# Side-chain replacements in a minibinder against a Lactococcus ASCH domain-containing protein

Target, the ASCH domain-containing protein: MKNHELKLDIRYFDDVKYGKKNFEIRNNDRDFKVGDILELKRFDGSRYVADVGVLGNPYMPVDKEQADTIKVRIKWMSRHLDDYNKLLEDAGLSFSSESVGLTLAIESVINDYFHTNTLPDGYVVLGVDLVKVVEG

Starting minibinder: MSEKLKEQVKFMIEKIHELMFGKPLSEEDDEELLSLIHELREIIKNKLPADEVKERVKRLAEKYD

Computed backbone of the complex, before any changes:
Amino acid sequence: MKNHELKLDIRYFDDVKYGKKNFEIRNNDRDFKVGDILELKRFDGSRYVADVGVLGNPYMPVDKEQADTIKVRIKWMSRHLDDYNKLLEDAGLSFSSESVGLTLAIESVINDYFHTNTLPDGYVVLGVDLVKVVEG
Amino acid sequence: MSEKLKEQVKFMIEKIHELMFGKPLSEEDDEELLSLIHELREIIKNKLPADEVKERVKRLAEKYD
Repeated sequence: MKNHELKLDIRYFDDVKYGKKNFEIRNNDRDFKVGDILELKRFDGSRYVADVGVLGNPYMPVDKEQADTIKVRIKWMSRHLDDYNKLLEDAGLSFSSESVGLTLAIESVINDYFHTNTLPDGYVVLGVDLVKVVEG
Repeated sequence: MSEKLKEQVKFMIEKIHELMFGKPLSEEDDEELLSLIHELREIIKNKLPADEVKERVKRLAEKYD
């Protein structure tokens, strides 16, 4: 079981922290496995940041060790994605636009990152759950 | 493709999606999921009867519901 330290963009950090987003899209250049931990640090695109609770400007640049941090556990990885994409094509559908029951959240993030409806080669979707820290 | 087959295909794709992006499957069940994807592709291409494959998809989805 590995611990992977990653930056998480401020656009998505709170969604993950409060359970509104339960997946991550990452380049699989770190050999992710189910059961691994992702240590996600709030990042504004340039600097690590922390929420200081000041109305109107809530994030202060900080050193990495002081950045807002959440831990999540990988619960599933997108397996058979190529085969599933081919199934959708055969049915006249696209990956994220097929009928009722599909989650638009994954499609939206893919579009935000890559301006496409498909996941680029080398990327995976990681299903994640928050790791609860029990204090003393 | 008949209306019945279209509805069956739509149901199976929805359940396959739920299985792909849901709870971890055992190795055996993951192999079954891949087999079902391939069989559904053949059903679509050749307009085959879907009843048996639909029941297998339903059973697998219920196991991980």

The site centres on a helical stretch of the target that presents hydrophobic Tyr84, Leu87 and Leu88 among charged Asp83, Lys86 and Asp90. Nearby are Trp76 on a strand, Arg79, His80, Leu93 and Phe95 in loops, and Leu102 on another helix. The 65-residue binder meets this surface with its first two helices.

All structures and outcomes here are computed predictions, not measurements. Each trial starts from the running best, initially the starting design, and every replacement is made in the binder.

## Trial 1: Phe21 to Val, Gly22 to Ser

With valine in place of Phe21 and serine in place of Gly22, would the binder hold the target more weakly than the running best, or more strongly?

Prediction: Probably neither; the two are roughly equal. On helix 1, Phe21 rests against the target's Trp76, Leu81, Phe95 and Ile106, while the smaller valine reaches only Trp76. Ser22 gives up glycine's faint touch on Trp76. Binder His17 loses its hydrogen bond to target Tyr84, but binder Ile13 gains contact with Tyr84 and Leu88, which may compensate. Neither replacement is kept.

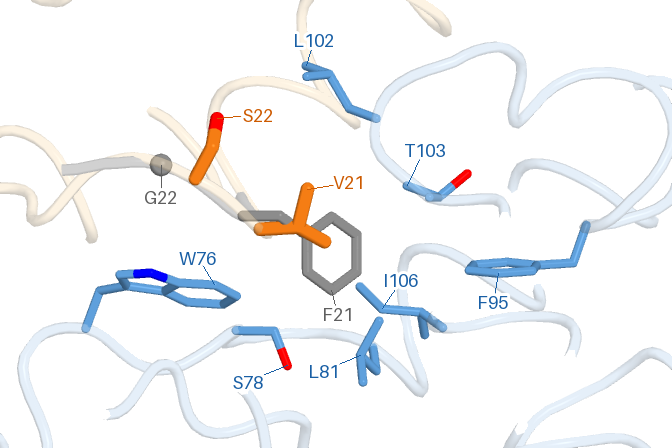
Valine in place of Phe21 and serine in place of Gly22, with old side chains gray, new ones orange, and target residues, including Trp76, Leu81, Phe95 and Ile106, blue. Dashes in these pictures mark polar contacts in a single prediction; the description keeps to bonds found in a majority of the models.

## Trial 2: Leu34 to Phe

Does phenylalanine in place of Leu34 undermine what the running best already does well?

Prediction: No, it keeps pace. Both side chains lie against the target's His80 and Asp83 from helix 2, so the larger ring seems to fit without finding a new partner. Leucine stays.

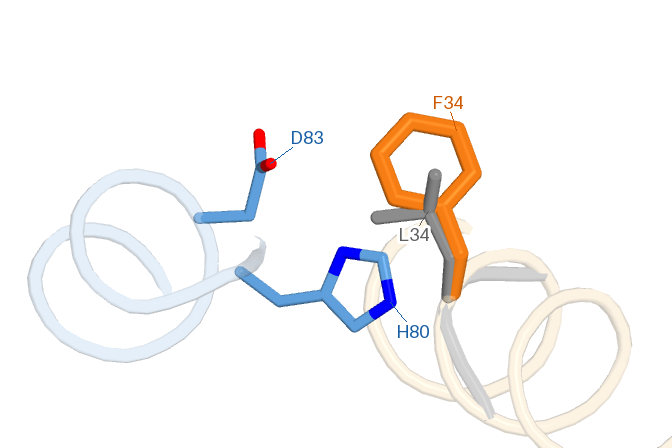
Phenylalanine in place of Leu34, beside target His80 and Asp83.

## Trial 3: Leu40 to Val

If valine in place of Leu40 were adopted, would it be worth keeping for binding?

Prediction: No, binding declines steeply. Leu40, on helix 2, makes a hydrophobic contact with target Leu87, and the variant has no reliable bound arrangement. Valine may be too short to maintain that contact, and its branching near the backbone suits helices less well. It is discarded.

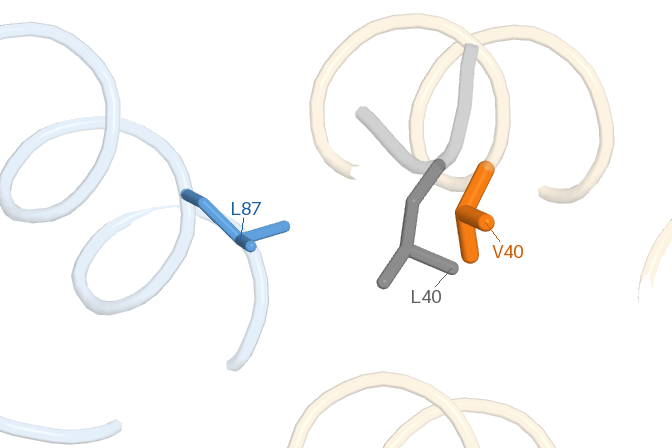
Valine in place of Leu40, overlaid on the earlier design's pose near target Leu87.

## Trial 4: Ile44 to Val

With valine in place of Ile44, can the variant out-bind the running best?

Prediction: No, it ties. Valine preserves this helix 2 position's contacts with target Asp90 and Ala91, and binder Lys45 now also meets Asp90. The extra carbon appears dispensable, but without a gain isoleucine remains.

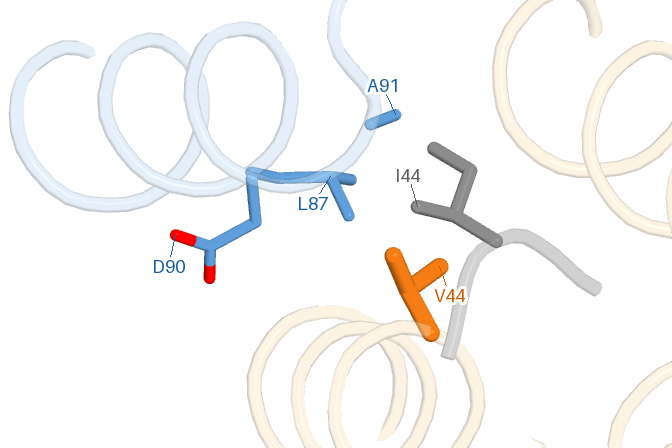
Valine in place of Ile44, near target Leu87, Asp90 and Ala91.

## Trial 5: His17 to Tyr

How does tyrosine in place of His17 look for binding?

Prediction: Poor; binding deteriorates sharply. From helix 1, His17 hydrogen-bonds to target Tyr84 and presses against both Tyr84 and Leu102. The variant cannot be placed on the target with confidence. Perhaps the longer, hydroxyl-tipped side chain finds no room or no polar partner. Histidine is retained.

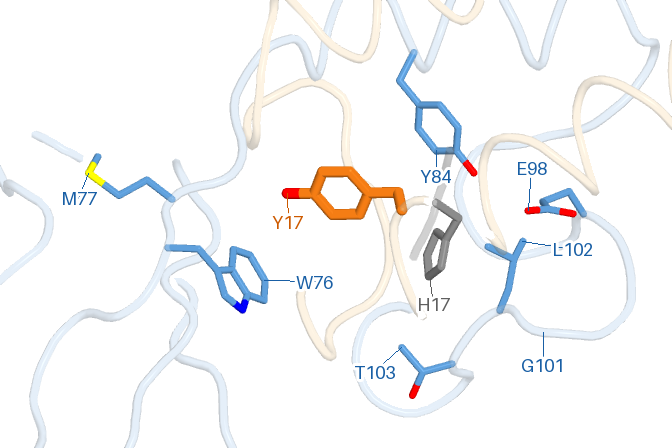
Tyrosine in place of His17, overlaid on the earlier pose near target Tyr84, Leu102 and Thr103.

## Trial 6: Lys10 to Arg

Would arginine in place of Lys10 make binding weaker or stronger?

Prediction: Most likely neither. This helix 1 position keeps its positive charge, and neither residue engages the target consistently. Binder Met20 loses contact with target Leu81 at no evident cost. Lysine stays.

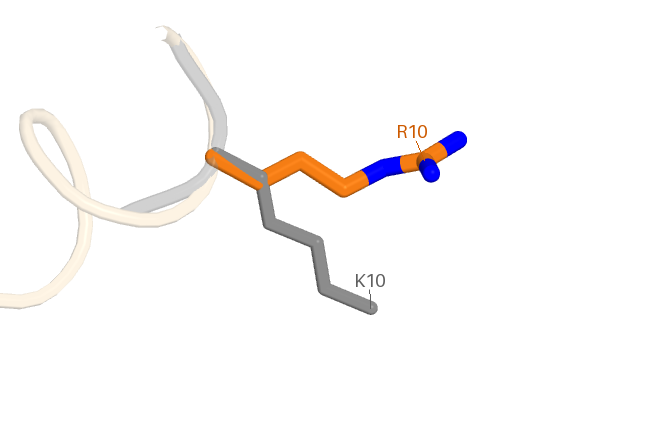
Arginine in place of Lys10, with no target residue close enough to show.

## Trial 7: Ile13 to Lys, Asp30 to Glu

Do lysine in place of Ile13 and glutamate in place of Asp30 undermine the running best?

Prediction: Yes, severely. Ile13, on helix 1, nestles against target Leu87 and Leu93. Asp30, on helix 2, forms a salt bridge with target Arg79 and hydrogen bonds with His80. No dependable complex emerges for the variant. Burying a charge among leucines could be costly, as could lengthening a well-placed acid, and this trial cannot separate the two. Both are dropped.

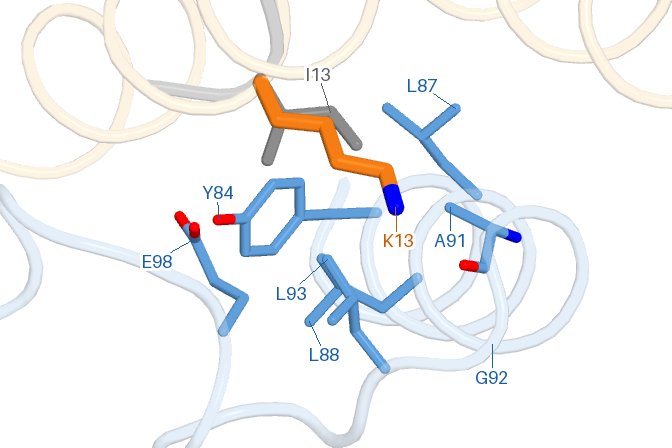
Lysine in place of Ile13, overlaid on the earlier pose near target Tyr84, Leu87, Leu88 and Leu93.

## Trial 8: Phe21 to Thr

Would threonine in place of Phe21 be worth keeping?

Prediction: Not especially; binding barely changes. Like valine, threonine retains only Trp76 among the ring's target partners, and binder Ile13 again picks up Tyr84. A large hydrophobic group here seems optional in this design, though Phe21 remains.

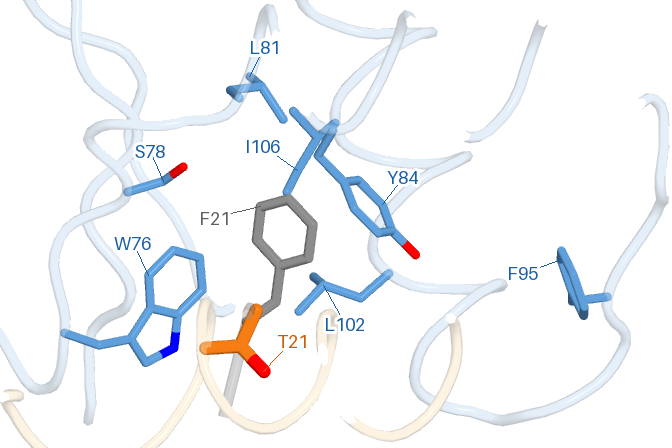
Threonine in place of Phe21, near target Trp76, Leu81, Phe95 and Ile106.

## Trial 9: Ile44 to Ala

Can the variant with alanine in place of Ile44 out-bind the running best?

Prediction: No, they come out level. Alanine still touches target Ala91 but no longer Asp90. Binder Lys45 takes up Asp90, and Ile13 gains target Tyr84. Together with the valine result, this suggests that size matters little at position 44. Isoleucine stays.

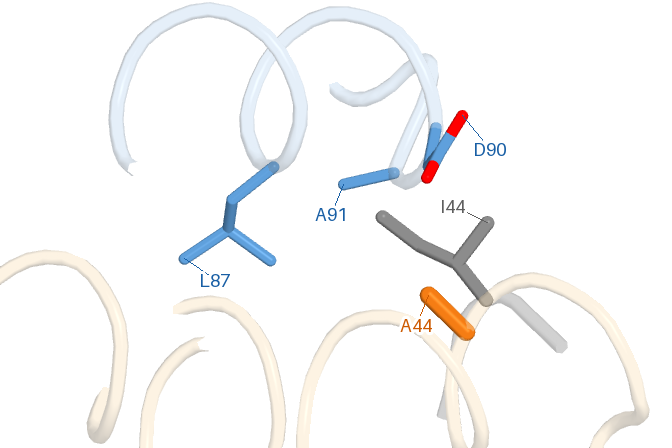
Alanine in place of Ile44, near target Leu87, Asp90 and Ala91.

## Trial 10: Leu34 to Arg

How does arginine in place of Leu34 look?

Prediction: Unremarkable, with binding about unchanged. Arginine keeps the contact with target His80 but loses Asp83, forming no salt bridge despite their opposite charges. A position that accepts leucine, phenylalanine and arginine is probably partly exposed. The replacement is not adopted.

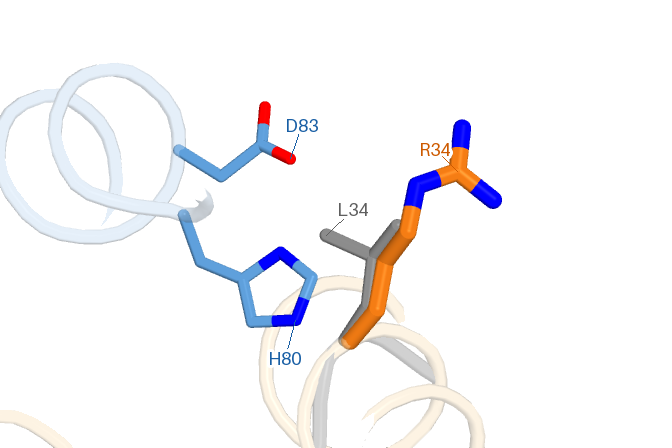
Arginine in place of Leu34, near target His80 and Asp83.

## Trial 11: Leu40 to Glu

Would glutamate in place of Leu40 weaken binding or strengthen it?

Prediction: Weaken it greatly, most likely. Where leucine meets target Leu87, glutamate brings a charge, and the binder's placement becomes uncertain. Since valine also fares badly, the position seems to need both leucine's shape and its hydrophobicity. Leu40 is retained.

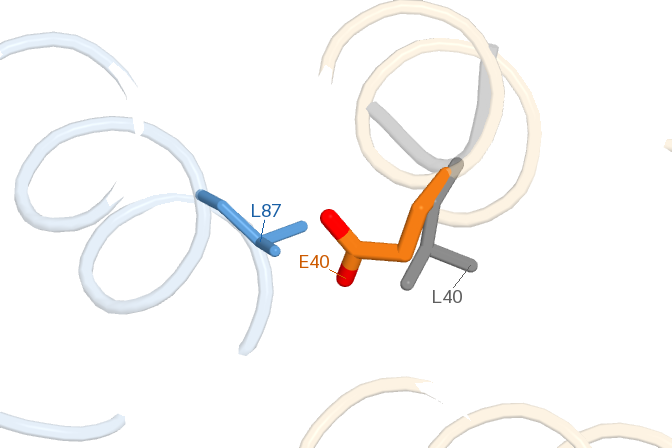
Glutamate in place of Leu40, overlaid on the earlier pose near target Leu87.

## Trial 12: Glu14 to Arg

Does arginine in place of Glu14 undercut the running best?

Prediction: Yes, badly. Glu14, on helix 1, leans on target Val100, and the variant yields no trustworthy pose. Added bulk or reversed charge might disturb the interface or the binder's own helix, but that lone contact does not explain so large a loss. Glutamate stays.

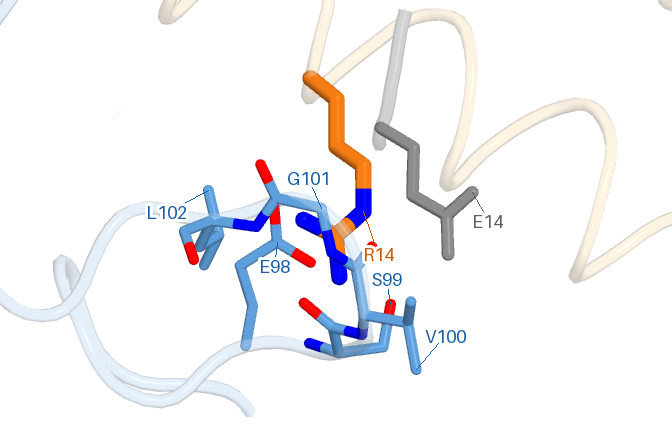
Arginine in place of Glu14, overlaid on the earlier pose near target Glu98, Val100 and Leu102.

## Trial 13: Gly22 to Glu, Asp51 to Glu

Would glutamate in place of Gly22, together with glutamate in place of Asp51, be worth keeping?

Prediction: Yes, binding improves. Position 22, on helix 1, only grazes target Trp76 before and after, and position 51, on helix 3, has no lasting target contact. Binder Ile13 gains target Leu88. Glutamate generally favors helices more than glycine or aspartate does, so a steadier fold is plausible, but neither replacement can be credited alone. Both enter the running best.

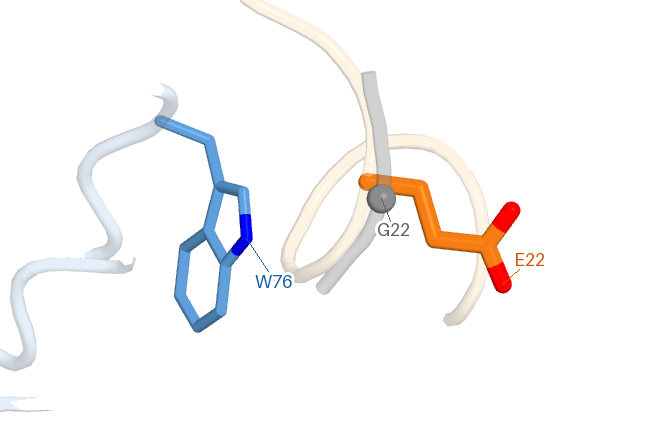
Glutamate in place of Gly22, near target Trp76.

## Trial 14: His17 to Phe

With phenylalanine in place of His17, can the variant out-bind the running best?

Prediction: Yes, it can. In the running best, His17 hydrogen-bonds to target Tyr84 and Thr103 and lies against Tyr84 and Val100. Phenylalanine gives up those bonds and settles against Tyr84, Ser99 and Leu102. More of helix 1 also engages: binder Val9 meets target Leu93, while Lys10 and Ile13 meet target Phe95.

A nonpolar ring apparently suits this largely hydrophobic patch. Tyrosine's poor showing may therefore stem from its hydroxyl, although it was tried in an earlier design. Phe17 is carried forward.

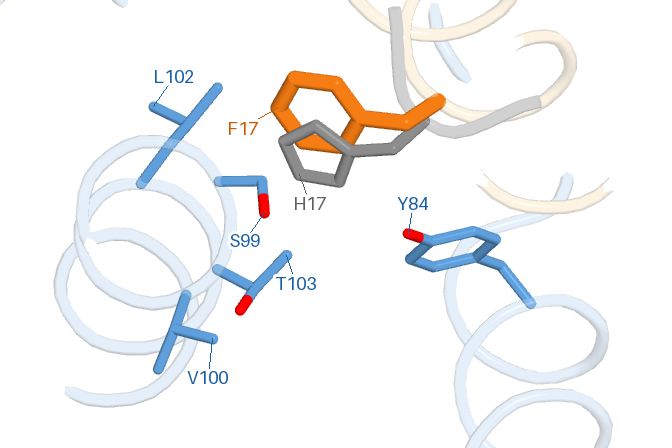
Phenylalanine in place of His17, among target Tyr84, Ser99, Val100, Leu102 and Thr103.

## Trial 15: Asp30 to Glu

How does glutamate in place of Asp30 look on its own?

Prediction: Neutral, with binding much the same. The longer acid keeps the salt bridge to target Arg79 but loses its hydrogen bonds and packing with His80, while binder Phe21 gains target Leu81. This points to Lys13 as the likelier cause of the loss in trial 7, though the surrounding design has since changed. Aspartate stays.

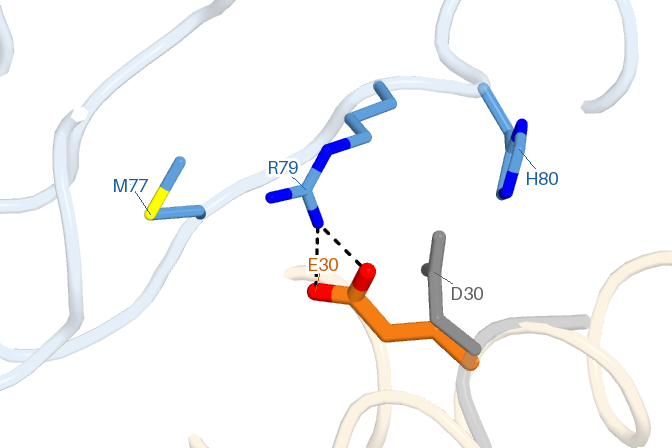
Glutamate in place of Asp30, near target Arg79 and His80.

## Trial 16: Arg41 to Leu

Would leucine in place of Arg41 give weaker binding or stronger?

Prediction: Much weaker, most likely. Arg41, on helix 2, lies along target Lys86 and Leu87 and forms a salt bridge with Asp90. Leucine would remove the like-charge pairing with Lys86, yet the variant finds no convincing position on the target. The salt bridge and long reach presumably outweigh that repulsion. Arginine is retained.

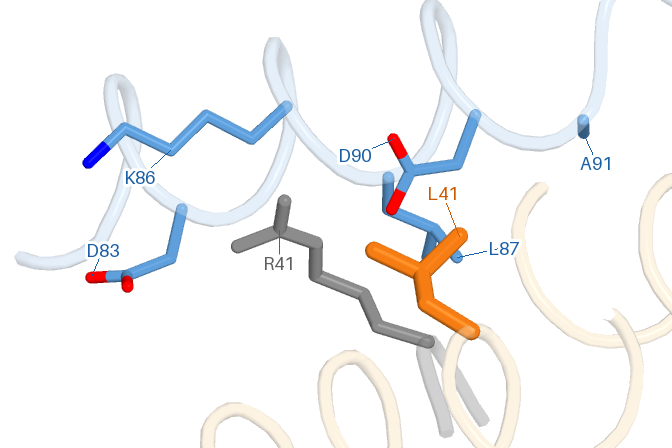
Leucine in place of Arg41, overlaid on the earlier pose near target Lys86, Leu87 and Asp90.

## Trial 17: Glu27 to Asp

Does aspartate in place of Glu27 undermine the running best?

Prediction: No, it holds even. Glu27, early in helix 2, just brushes target Lys33, whereas aspartate forms a salt bridge with target Arg79. The new pairing may add little because binder Asp30 already serves that arginine. Glutamate remains.

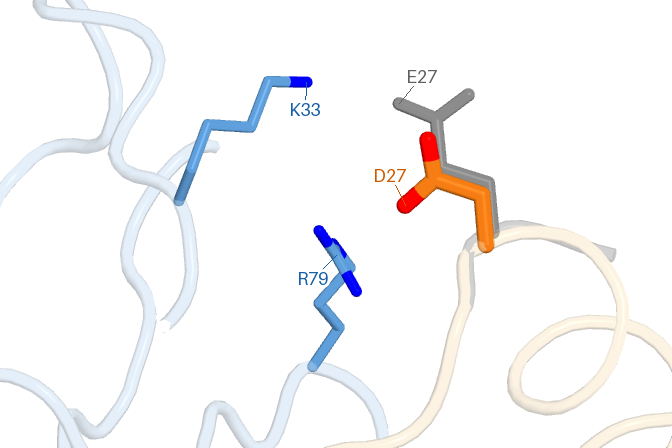
Aspartate in place of Glu27, near target Lys33 and Arg79.

## Trial 18: Glu22 to Trp

Is tryptophan in place of Glu22 worth adopting?

Prediction: No, binding declines. Glutamate skims target Trp76, and the large ring adds only glancing contacts with the target's Asn22, Glu98 and Leu102. Meanwhile binder Phe21 loses target Tyr84. The bulk may unsettle its neighbor without finding a pocket of its own. Glu22 stays.

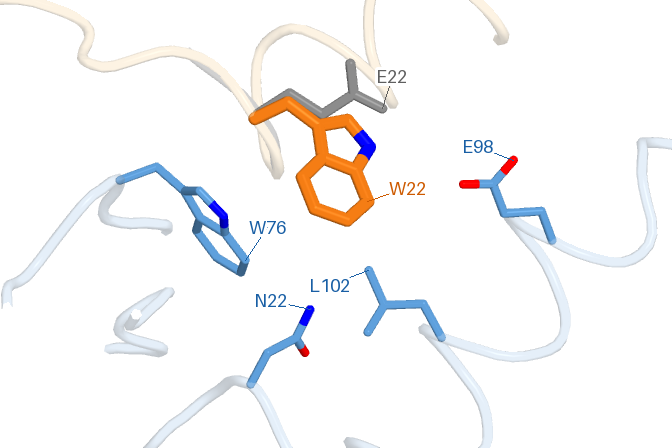
Tryptophan in place of Glu22, near target Asn22, Trp76, Glu98 and Leu102.

## Trial 19: Glu32 to Ile

Can the variant with isoleucine in place of Glu32 out-bind the running best?

Prediction: Yes, it comes out ahead. Neither residue at this helix 2 position makes sustained contact with the target, so the contacts do not explain the gain. Removing one charge from a very acidic stretch might help the binder's own fold. Ile32 is kept.

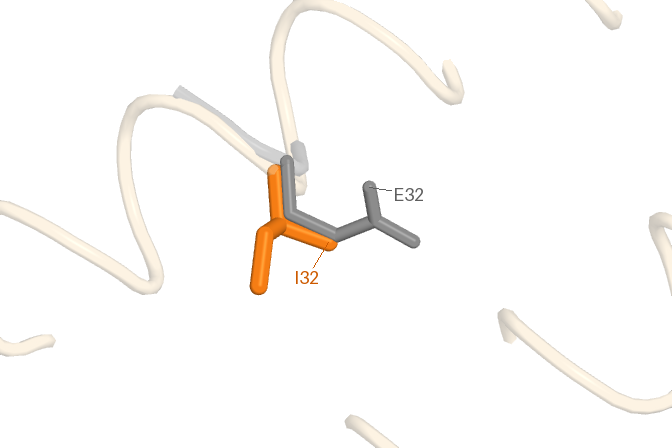
Isoleucine in place of Glu32, with no target residue near enough to show.

## The final design

The best design overall carries Phe17, Glu22, Ile32 and Glu51. It is predicted to bind far better than the starting design, with a confidently modelled interface.

Final sequence: MSEKLKEQVKFMIEKIFELMFEKPLSEEDDEILLSLIHELREIIKNKLPAEEVKERVKRLAEKYD

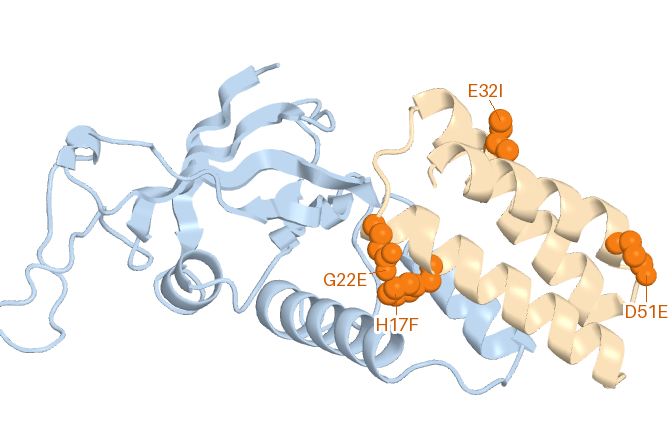
The whole final complex, with the target pale blue, the binder pale orange and side chains that differ from the start as orange spheres.

## What this target wants from a binder

The predictions favor a hydrophobic face on helix 1. Binder Ile13 covers target Tyr84, Leu87, Leu88 and Phe95, and phenylalanine at 17 lies against Tyr84 and Leu102. On helix 2, they favor leucine at 40 against target Leu87 and arginine at 41 paired with Asp90. An acid of either length at 30 can serve target Arg79.

Binder positions 34 and 44 appear tolerant, as did 21 in the starting design, despite its many contacts. The glutamate pair at 22 and 51 and isoleucine at 32 are favored too, probably for indirect reasons.

The predictions argue against tyrosine at 17, valine or glutamate at 40, leucine at 41, arginine at 14, tryptophan at 22 and, less certainly, lysine at 13.